Designing a minibinder against a GNAT-family acyltransferase

The site on this predicted GNAT-family N-acyltransferase from Alteromonadaceae posed a problem of mixed chemistry. Aromatic and aliphatic side chains lay among arginines, glutamates and loop backbone, so a binder had to cover greasy surface without stranding polar groups. The starting design was a minibinder of 78 residues with three helices.

Target sequence: MIYSIEAVRWHTARPHLEALRRTVFVLEWQLPESAEFDELDTDAHHVLVIGENKKPIATGRLTQTGELGRIAVLRGYRNMTVYKTLFSALLKLASVNNIQQVKVQSALESVEYHQTRGFKPEGPVFMEAGVPMQKMVCQLTKFDLPDVEHIH

Starting binder: RRRRFRSRFSAEELEELLFTFLAMLFSGGSSGRFYRRRLEYFAEQVARVVRGYDDDDDDNPLVRLLYRFVRRFLRRRR

The two are predicted to dock like this:
């Protein structure tokens, strides 16, 4: 299957972005609707992955400071091809927008995993809603996507 | 070659689960606020699909992290 990519902005693609996030975060993960949106969405860069019949099947966000987030992929499309397509598009957006590194906010217990993907801690550990968190950063050229096709 | 629970789950089910987990790991921003809820959902999905999976058989860092979280989370629920 070949997927297409659309780099979009919030105001032009809001219904598609919200529908994907609602399906995954609210309906599937049963988070409150406030989990769908924050103030960074309006100025962030967004990606839509388009499947057969022009159906949007995945989305991701890259903020203006380089933070990756808001990853929503519909069931049935959660595979290596869609993953590589989505993250490659986000990294390309970072490059064309002169964002030199990508960032994540990691729970402390996930820091080691992100380090295997090229991320490094930046700044101190902080608490958010009772969870110890660590900002992690990765140069665009060092980001290593997981390869799950060799699972034993 | 290591043993696997063949009838318990397929490579496709594991792949979908791992990519769901991967998406959750990269959902930054206010992730601390919803972190515990997302882990609860994820642990429930894993318990349905990968019951009996032996993480000794896998050298994939994502798989090891996934299994470590699931065991820790399930151990805390009583």
């Amino acid at each position: 299957m070949i997927y297409s990519i659309e780099a979009v902005r919030w105001h032009t693609a809001r219904p598609h972005l919200e529908a994907l996030r609602r399906t995954v975060f609210v309906l599937e993960w049963q988070l409150p609707e406030s989990a769908e949106f924050d103030e960074l969405d309006t100025d962030a860069h967004h990606v839509l992955v388009i499947g057969e019949n022009k159906k949007p099947i995945a989305t991701g966000r890259l903020t203006q400071t380089g933070e990756l987030g808001r990853i929503a992929v519909l069931r049935g499309y959660r595979n290596m091809t869609v993953y590589k397509t989505l993250f490659s598009a986000l990294l390309k957006l970072a490059s064309v927008n002169n964002i030199q590194q990508v960032k994540v906010q990691s729970a402390l217990e996930s820091v080691e995993y992100h380090q295997t993907r090229g991320f490094k801690p930046e700044g101190p550990v902080f608490m958010e809603a009772g969870v110890p968190m660590q900002k992690m950063v990765c140069q665009l050229t060092k980001f290593d996507l997981p390869d799950v096709e060799h699972i034993h | 070659r290591r043993r696997r629970f063949r009838s318990r789950f397929s490579a496709e089910e594991l792949e979908e689960l791992l990519f769901t987990f991967l998406a959750m790991l990269f959902s930054g921003g206010s992730s601390g606020r919803f972190y515990r809820r997302r882990l609860e959902y994820f642990a429930e999905q894993v318990a349905r699909v990968v019951r009996g999976y032996d993480d000794d058989d896998d050298d994939n860092p994502l798989v090891r992290l996934l299994y470590r979280f699931v065991r820790r989370f399930l151990r805390r629920r009583r």

All structures and effects on binding came from computer modelling, and none was measured. Each round altered the best design so far, called the parent. Below, swapped residues belong to the binder, and the residues they touch belong to the target.

Round 1. Phe19Glu, Leu25Tyr and Phe34Leu were made together. In the first helix, Phe19 had rested against target Arg78, Asn79, Met80 and Tyr83, and Leu25 against Tyr113; in the second, Phe34 had met Leu31, Pro32 and Ala35. The combination was computed to be strongly unfavorable. No reliable binding pose emerged. Burying a carboxylate in place of a ring is usually costly, although any of the swaps could have been responsible.

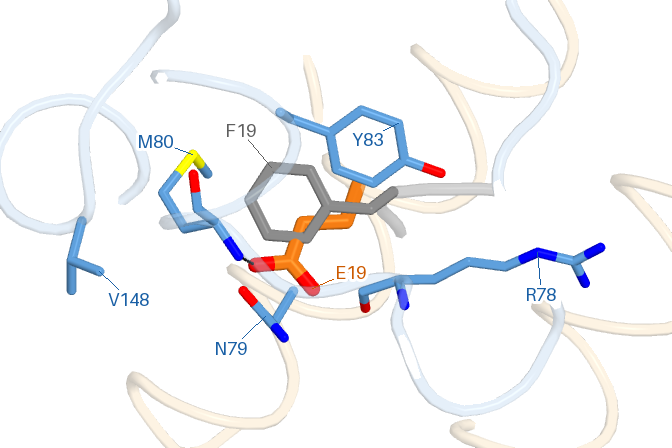
Phe19Glu beside target Arg78, Met80 and Tyr83, with the old side chain gray, the new one orange and target residues blue, as in all the close-ups. Only one of the repeated predictions is pictured each time, with dashes for its possible hydrogen bonds; the text follows the consensus of the predictions, so the two can differ.

Round 2. Phe19Leu altered the same ring, along with Ser31Thr in a loop and Pro61Leu in the third helix. Ser31 had only grazed target Gln105, Glu128 and Met133, and Pro61 had no lasting partner. The computed effect was neutral, and the parent was retained. Leu19 exchanged Arg78 for Val148 while keeping its other neighbors, Leu61 reached Tyr113 and Thr116, and Thr31 held nothing. A smaller hydrophobe thus seemed tolerable at position 19, unless gains elsewhere masked a cost.

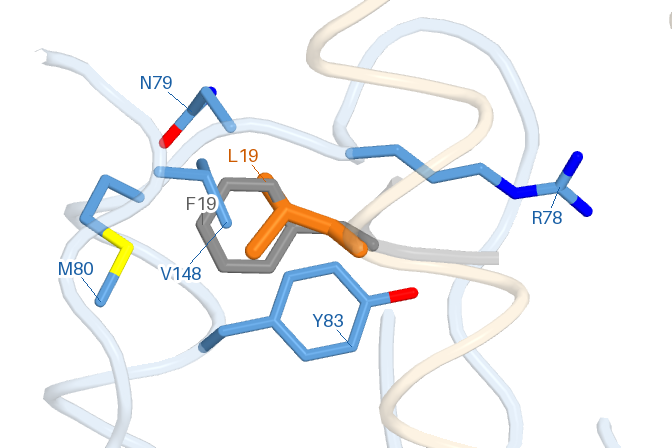
Phe19Leu among target Arg78, Asn79, Met80, Tyr83 and Val148.

Round 3. The swaps were Glu15Asp, Ser27Ala and Arg37Asp. Glu15, in the first helix, had touched target Asn79 and hydrogen-bonded to the Met80 backbone. Ser27 had brushed Gly69, Arg70 and Ile71, while Arg37 had bonded to the Gln30 backbone and lain against Leu31. This set was computed to be favorable and became the parent. The binder shifted, Asp15 formed a hydrogen bond to His152, and binder Ala11 and Leu14 also settled against that histidine. Ala27 and Asp37 made little or no contact, so the new hold on the target's C-terminus was a plausible source of the gain.

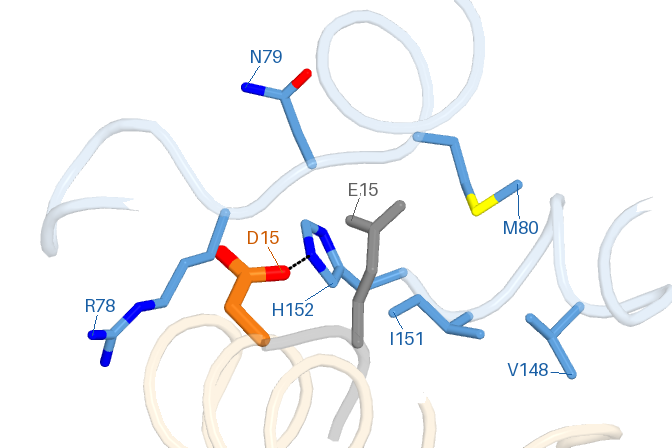
Glu15Asp with target Asn79, Met80, Ile151 and His152.

Round 4. Arg36Lys changed a single residue in the second helix, where the arginine had formed a salt bridge with target Glu109. Computation rated the swap as strongly unfavorable. Lys36 found no stable partner, the pose moved, and binder Asp15 lost its bond to His152. Preserving the charge was evidently insufficient, but the contacts did not reveal whether the local loss or the wider rearrangement mattered more.

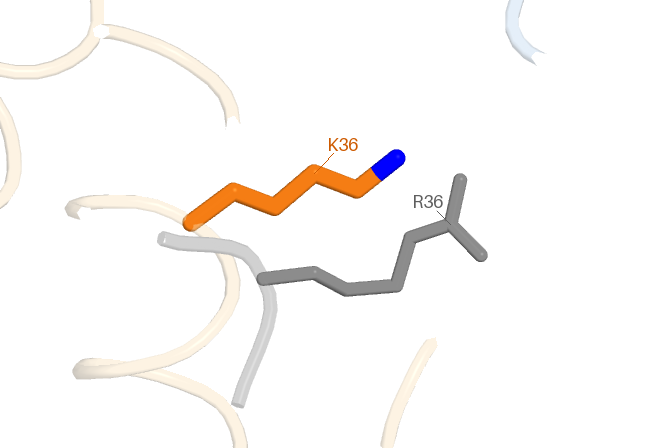
Arg36Lys, with the old binder laid onto the new pose and no target residue near enough to be drawn.

Round 5. Leu25Phe, Pro61Phe and Leu62Arg came next. Leu25 had contacted target Tyr113 and His114, Pro61 had skimmed Asp147, Val148 and His150, and Leu62 had leaned on Val148 and Ile151. Together they were computed to be highly unfavorable. The model could not place the binder with confidence. Added bulk or a charge against aliphatic surface might each have explained this.

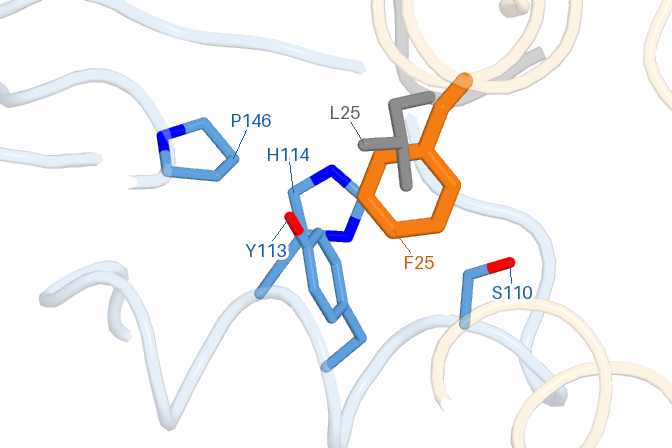
Leu25Phe near target Ser110, Tyr113, His114 and Pro146.

Round 6. Ala27Asn, at the end of the first helix, was combined with Arg36Met and Arg38Gln. Ala27 had scarcely reached target Arg70, Arg36 had paired with Glu109, and Arg38 had lain on Trp29. The computed result was favorable, and all three swaps were carried forward. In a shifted pose, Asn27 hydrogen-bonded to the backbone of Arg70 and Ile71, Met36 covered Val131, and Gln38 stayed on Trp29. Binder Arg6 also gained a bond to the Ile151 backbone. An amide suits exposed peptide groups because it both donates and accepts hydrogen bonds, though its share of the gain was not isolated. The salt bridge at position 36 was dispensable in this setting.

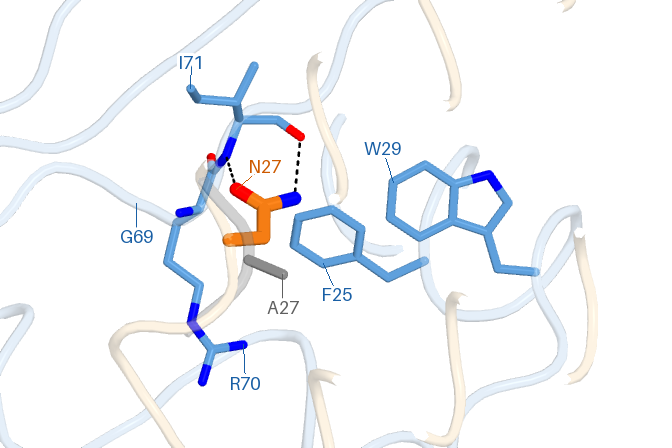
Ala27Asn with target Phe25, Trp29, Arg70 and Ile71.

Round 7. The swaps were Leu22Asp, Phe26Trp and Leu65Ser. Leu22 had touched target Tyr83 and Pro146, and Leu65 had touched Ser110 and Tyr113. Phe26 had filled a pocket lined by Leu68, Phe87, Val104, His114, Phe119 and Phe143. The variant was computed to be unfavorable. Trp26 kept those neighbors and added Ile71, while Asp22 bonded to Tyr113 and Ser65 to Arg117. The pose shifted, however, and binder Arg6 and Leu14 left Ile151. The new polar bonds perhaps failed to repay the loss of hydrophobic packing.

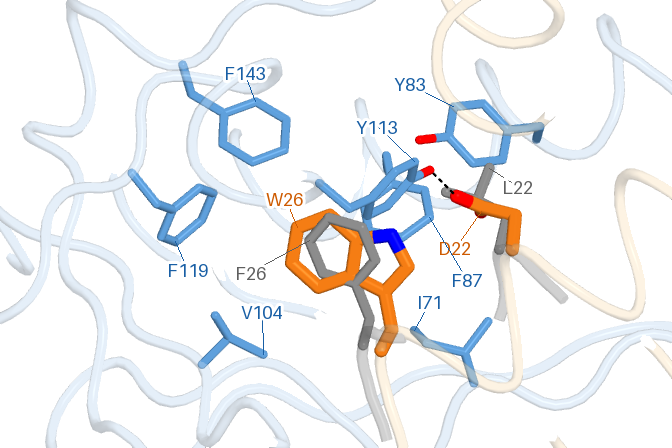
Phe26Trp and Leu22Asp among target Ile71, Tyr83, Phe87, Tyr113 and Phe119.

Round 8. Glu16Val, Met24Leu and Phe26Asn all fell in the first helix. Glu16 had met target Arg75, bonded to the Gly76 backbone and formed a salt bridge with Arg78. Met24 had rested on Trp29, and Phe26 had occupied the pocket. The prediction was strongly unfavorable. No dependable pose remained, possibly because the design had surrendered both an ion pair and a buried ring.

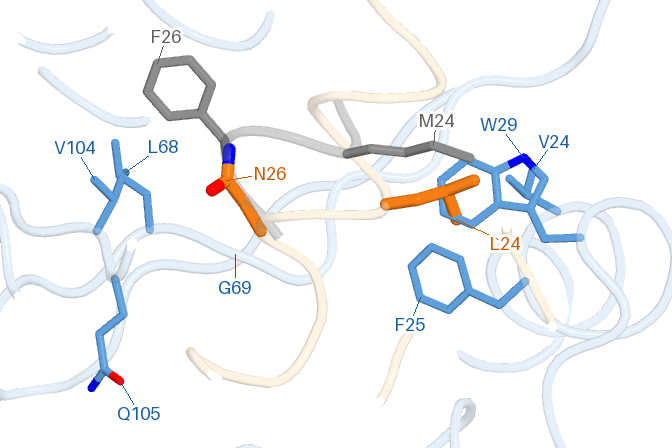
Phe26Asn and Met24Leu, laid onto the earlier design's pose, near target Phe25, Trp29, Leu68 and Val104.

Round 9. Asp15Glu alone lengthened the side chain that had hydrogen-bonded to target His152. It was computed to be unfavorable. Glu15 lay against Asn79 instead, and binder Arg6 lost its bond to the Ile151 backbone. Since the charge was unchanged, length was the likely issue: the shorter aspartate appeared to place its carboxylate better for the histidine.

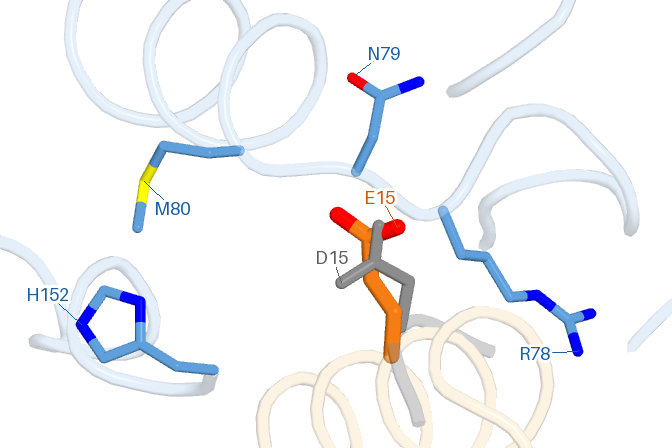
Asp15Glu with target Arg78, Asn79, Met80 and His152.

Round 10. Asp15Glu was joined by Phe19Met and Tyr41Glu. Asp15 had held target His152, Phe19 had spanned Arg78 through Met80, Tyr83 and Val148, and Tyr41 had lain along Glu28, Trp29 and Gln30, bonding to the Glu28 backbone. The computed effect was unfavorable. Glu15 turned to Asn79 and Met80, Met19 lost Val148, and Glu41 disengaged as the pose shifted. Asp15Glu had been harmful by itself, so the other swaps could not be judged.

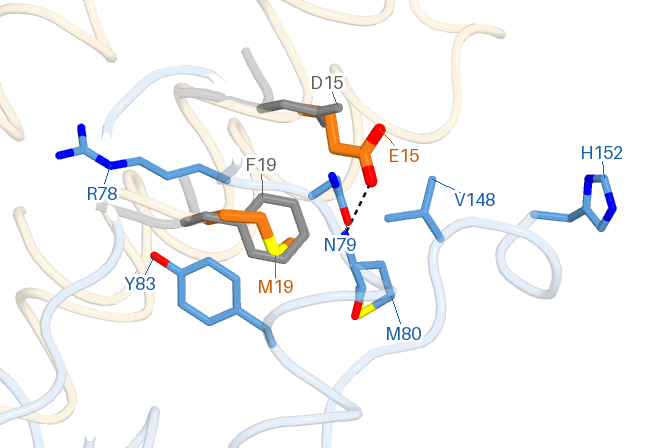
Phe19Met and Asp15Glu near target Asn79, Met80, Tyr83, Val148 and His152.

Round 11. Phe19Leu was tried with Gly28Tyr and Arg33Trp. Phe19 had occupied its patch around target Met80 and Tyr83, the loop residue Gly28 had just reached Gln105 and Met133, and Arg33 had grazed Ala129. These swaps were computed to be markedly unfavorable. Tyr28 covered Ala107, Val131 and Met133, and Trp33 met Ala129, but Leu19 lost Arg78, and binder Arg6 and Leu14 lost Ile151. Because Leu19 had appeared in a neutral variant in round 2, the bulky additions were reasonable suspects, although the parent had since changed.

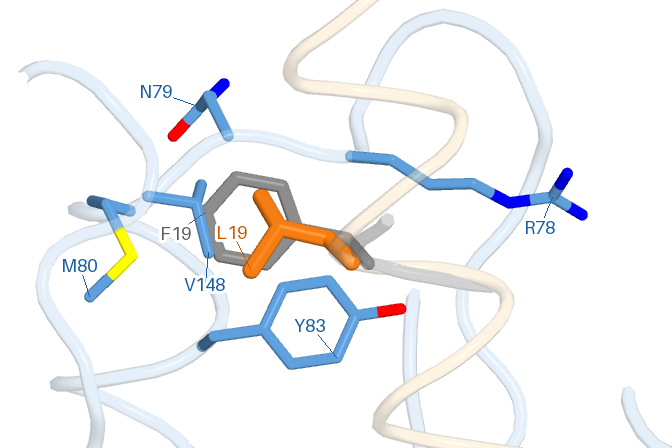
Phe19Leu beside target Arg78, Met80, Tyr83 and Val148.

Round 12. Gly29Gln added a side chain to the loop after the first helix, where glycine had made only glancing contact with target Glu67 and Gln105. The swap was computed to be favorable, giving a new parent. Gln29 lay against Gln105, and binder Asn27 gained contact with target Phe25. A neutral polar side chain probably suited this polar strand surface, and replacing glycine may also have steadied the loop.

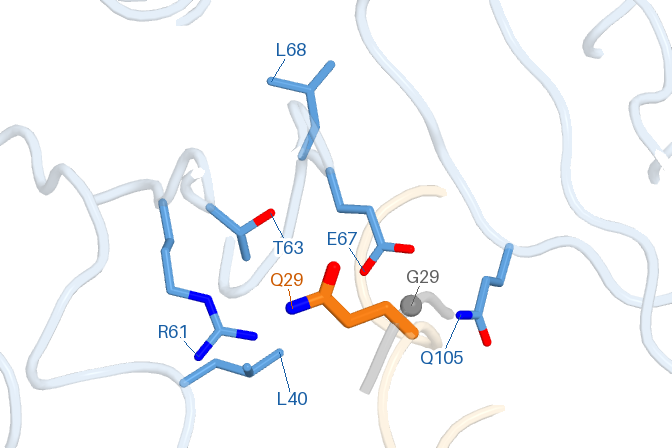
Gly29Gln near target Glu67, Leu68 and Gln105.

Round 13. Phe19Met, Leu22Pro and Ala23Gln altered the middle of the first helix. Phe19 had sat in its usual patch, Leu22 on target Pro146, and Ala23 among Trp29, Ile71 and Tyr83. The computed outcome was strongly unfavorable. Met19 lost Asn79 and Met80, although Pro22 added Val148 and Gln23 bonded to the Val73 backbone. Proline cannot donate a backbone hydrogen bond and may have strained the helix, while glutamine may have crowded the space that alanine had fitted.

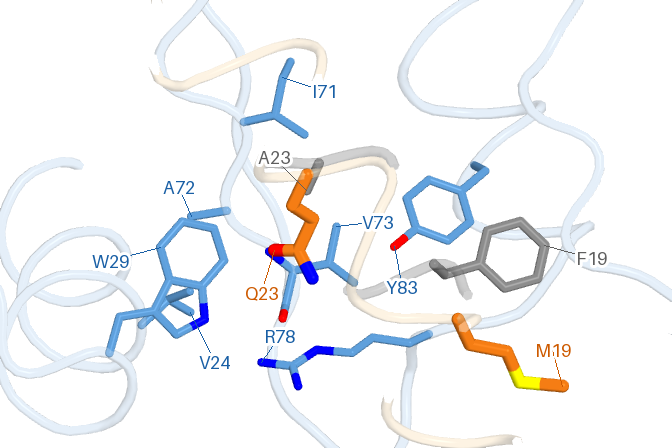
Phe19Met and Ala23Gln with target Trp29, Ile71, Val73, Arg78 and Tyr83.

Round 14. Asp15Glu accompanied Ser31Asn and Leu62Phe. The old residues had respectively bonded to target His152, brushed Glu128 and rested on Tyr113. The set was computed to be highly unfavorable. Glu15 again moved to Asn79, Asn31 had no steady partner, and Phe62 remained on Tyr113. Binder Gly32 also lost its backbone bond to Glu128, so a disturbed loop may have compounded the cost at position 15.

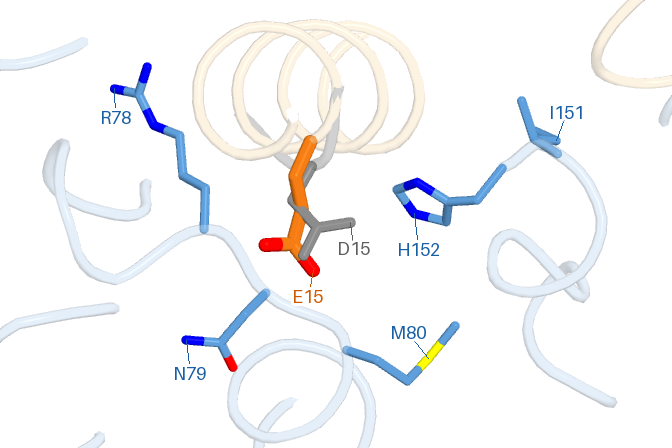
Asp15Glu near target Asn79, Met80, Ile151 and His152.

Round 15. Arg6Phe, Phe26His and Arg72Tyr touched separate regions. Arg6 had lain against target Ile151 and bonded to its backbone, Phe26 had filled the pocket, and Arg72, in the third helix, had paired with Glu109. Their joint effect was computed to be strongly unfavorable. Phe6 kept the packing without the bond, His26 retained only Phe87 and His114, and Tyr72 made no lasting contact. The smaller, more polar imidazole probably filled the pocket poorly, but the lost polar links could also have contributed.

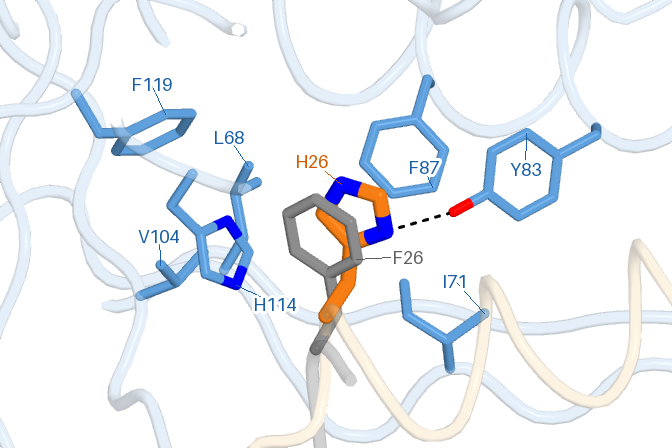
Phe26His among target Leu68, Phe87, Val104, His114 and Phe119.

Round 16. Leu14Met, Leu22Phe and Leu62Ile replaced leucines that had touched target Ile151, Pro146 and Tyr113, respectively. Computation found the variant markedly unfavorable. Met14 moved to Glu149, Phe22 spread to Met80, Tyr83, Leu145 and Val148, and Ile62 added Val148 and Ile151. Yet the binder shifted, breaking the bond from its Asp15 to His152 and the salt bridge from its Glu16 to Arg78, although Glu16 paired with Arg75 instead. The extra packing apparently came at the expense of the overall fit.

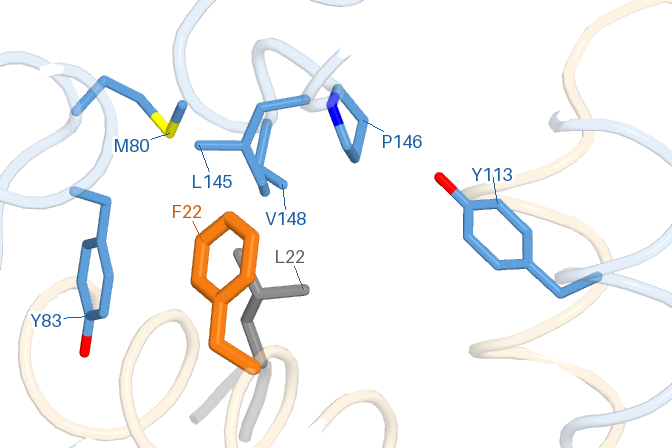
Leu22Phe with target Met80, Tyr83, Leu145, Pro146 and Val148.

Round 17. Asp15Glu was combined with Met24Leu and Ser30Arg. Asp15 had held target His152, Met24 had lain on Trp29, and the loop residue Ser30 had skimmed Asp38, Arg70 and Glu128. The result was computed to be strongly unfavorable. Glu15 returned to Asn79 and Met80, and Leu24 stayed on Trp29. Arg30 touched Phe25 and bonded to the Ala35 backbone, but brought its positive charge close to Arg70. Repulsion there may have added to the loss of the histidine bond.

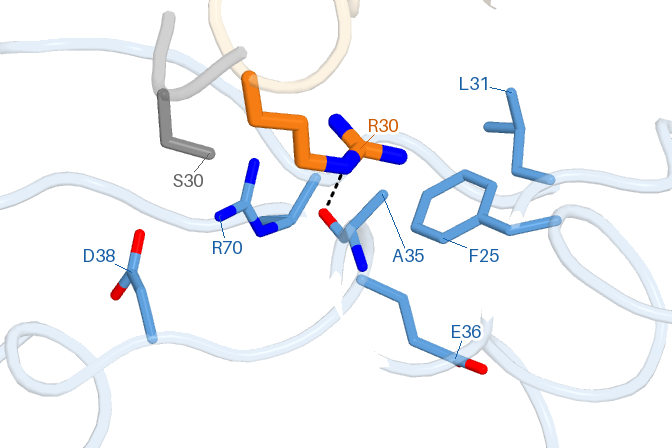
Ser30Arg near target Phe25, Ala35, Asp38 and Arg70.

The best design was the parent from round 12, which differed from the start by Glu15Asp, Ser27Asn, Gly29Gln, Arg36Met, Arg37Asp and Arg38Gln. Its computed binding was far more favorable than that of the start, and its interface was predicted with confidence.

Final binder: RRRRFRSRFSAEELDELLFTFLAMLFNGQSSGRFYMDQLEYFAEQVARVVRGYDDDDDDNPLVRLLYRFVRRFLRRRR

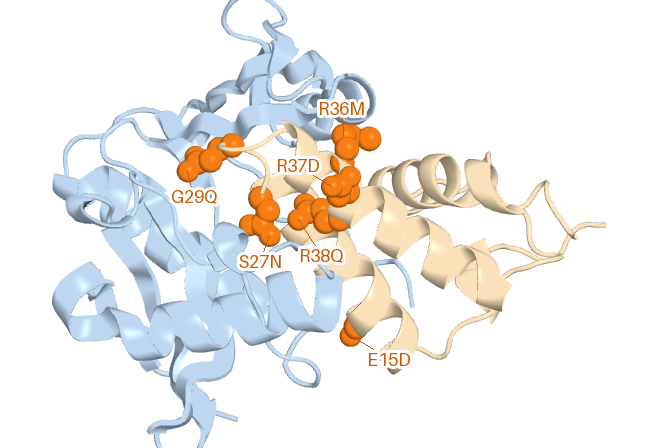
The whole final complex, with the target pale blue, the binder pale orange and the side chains that differ from the start as orange spheres.

The predictions favored a first helix with a hydrophobic face: Phe19 against target Met80 and Tyr83, Leu22 on Pro146, a small Ala23 between Trp29 and Ile71, Leu25 on Tyr113, and Phe26 in the pocket around Phe87 and Phe119. Binder Phe34, Tyr35 and Met36 extended this cover, as did Leu62 and Leu65 on target Tyr113. These preferences were tentative, since they rested on contacts and grouped swaps.

Around that core, the predictions favored well-placed polar groups. Single swaps supported a short acid at binder position 15 for target His152, and glutamine over glycine at position 29 for Gln105. The best design also offered Asn27 to the backbone of target Arg70 and Ile71, Glu16 to Arg78, Arg6 to the Ile151 backbone and Arg72 to Glu109. The predictions argued against glutamate at binder position 15 and lysine at 36 and, less directly, against polar residues in the pocket, proline within the first helix, positive charge beside target Arg70, and added bulk that loosened the hold on the target's C-terminus.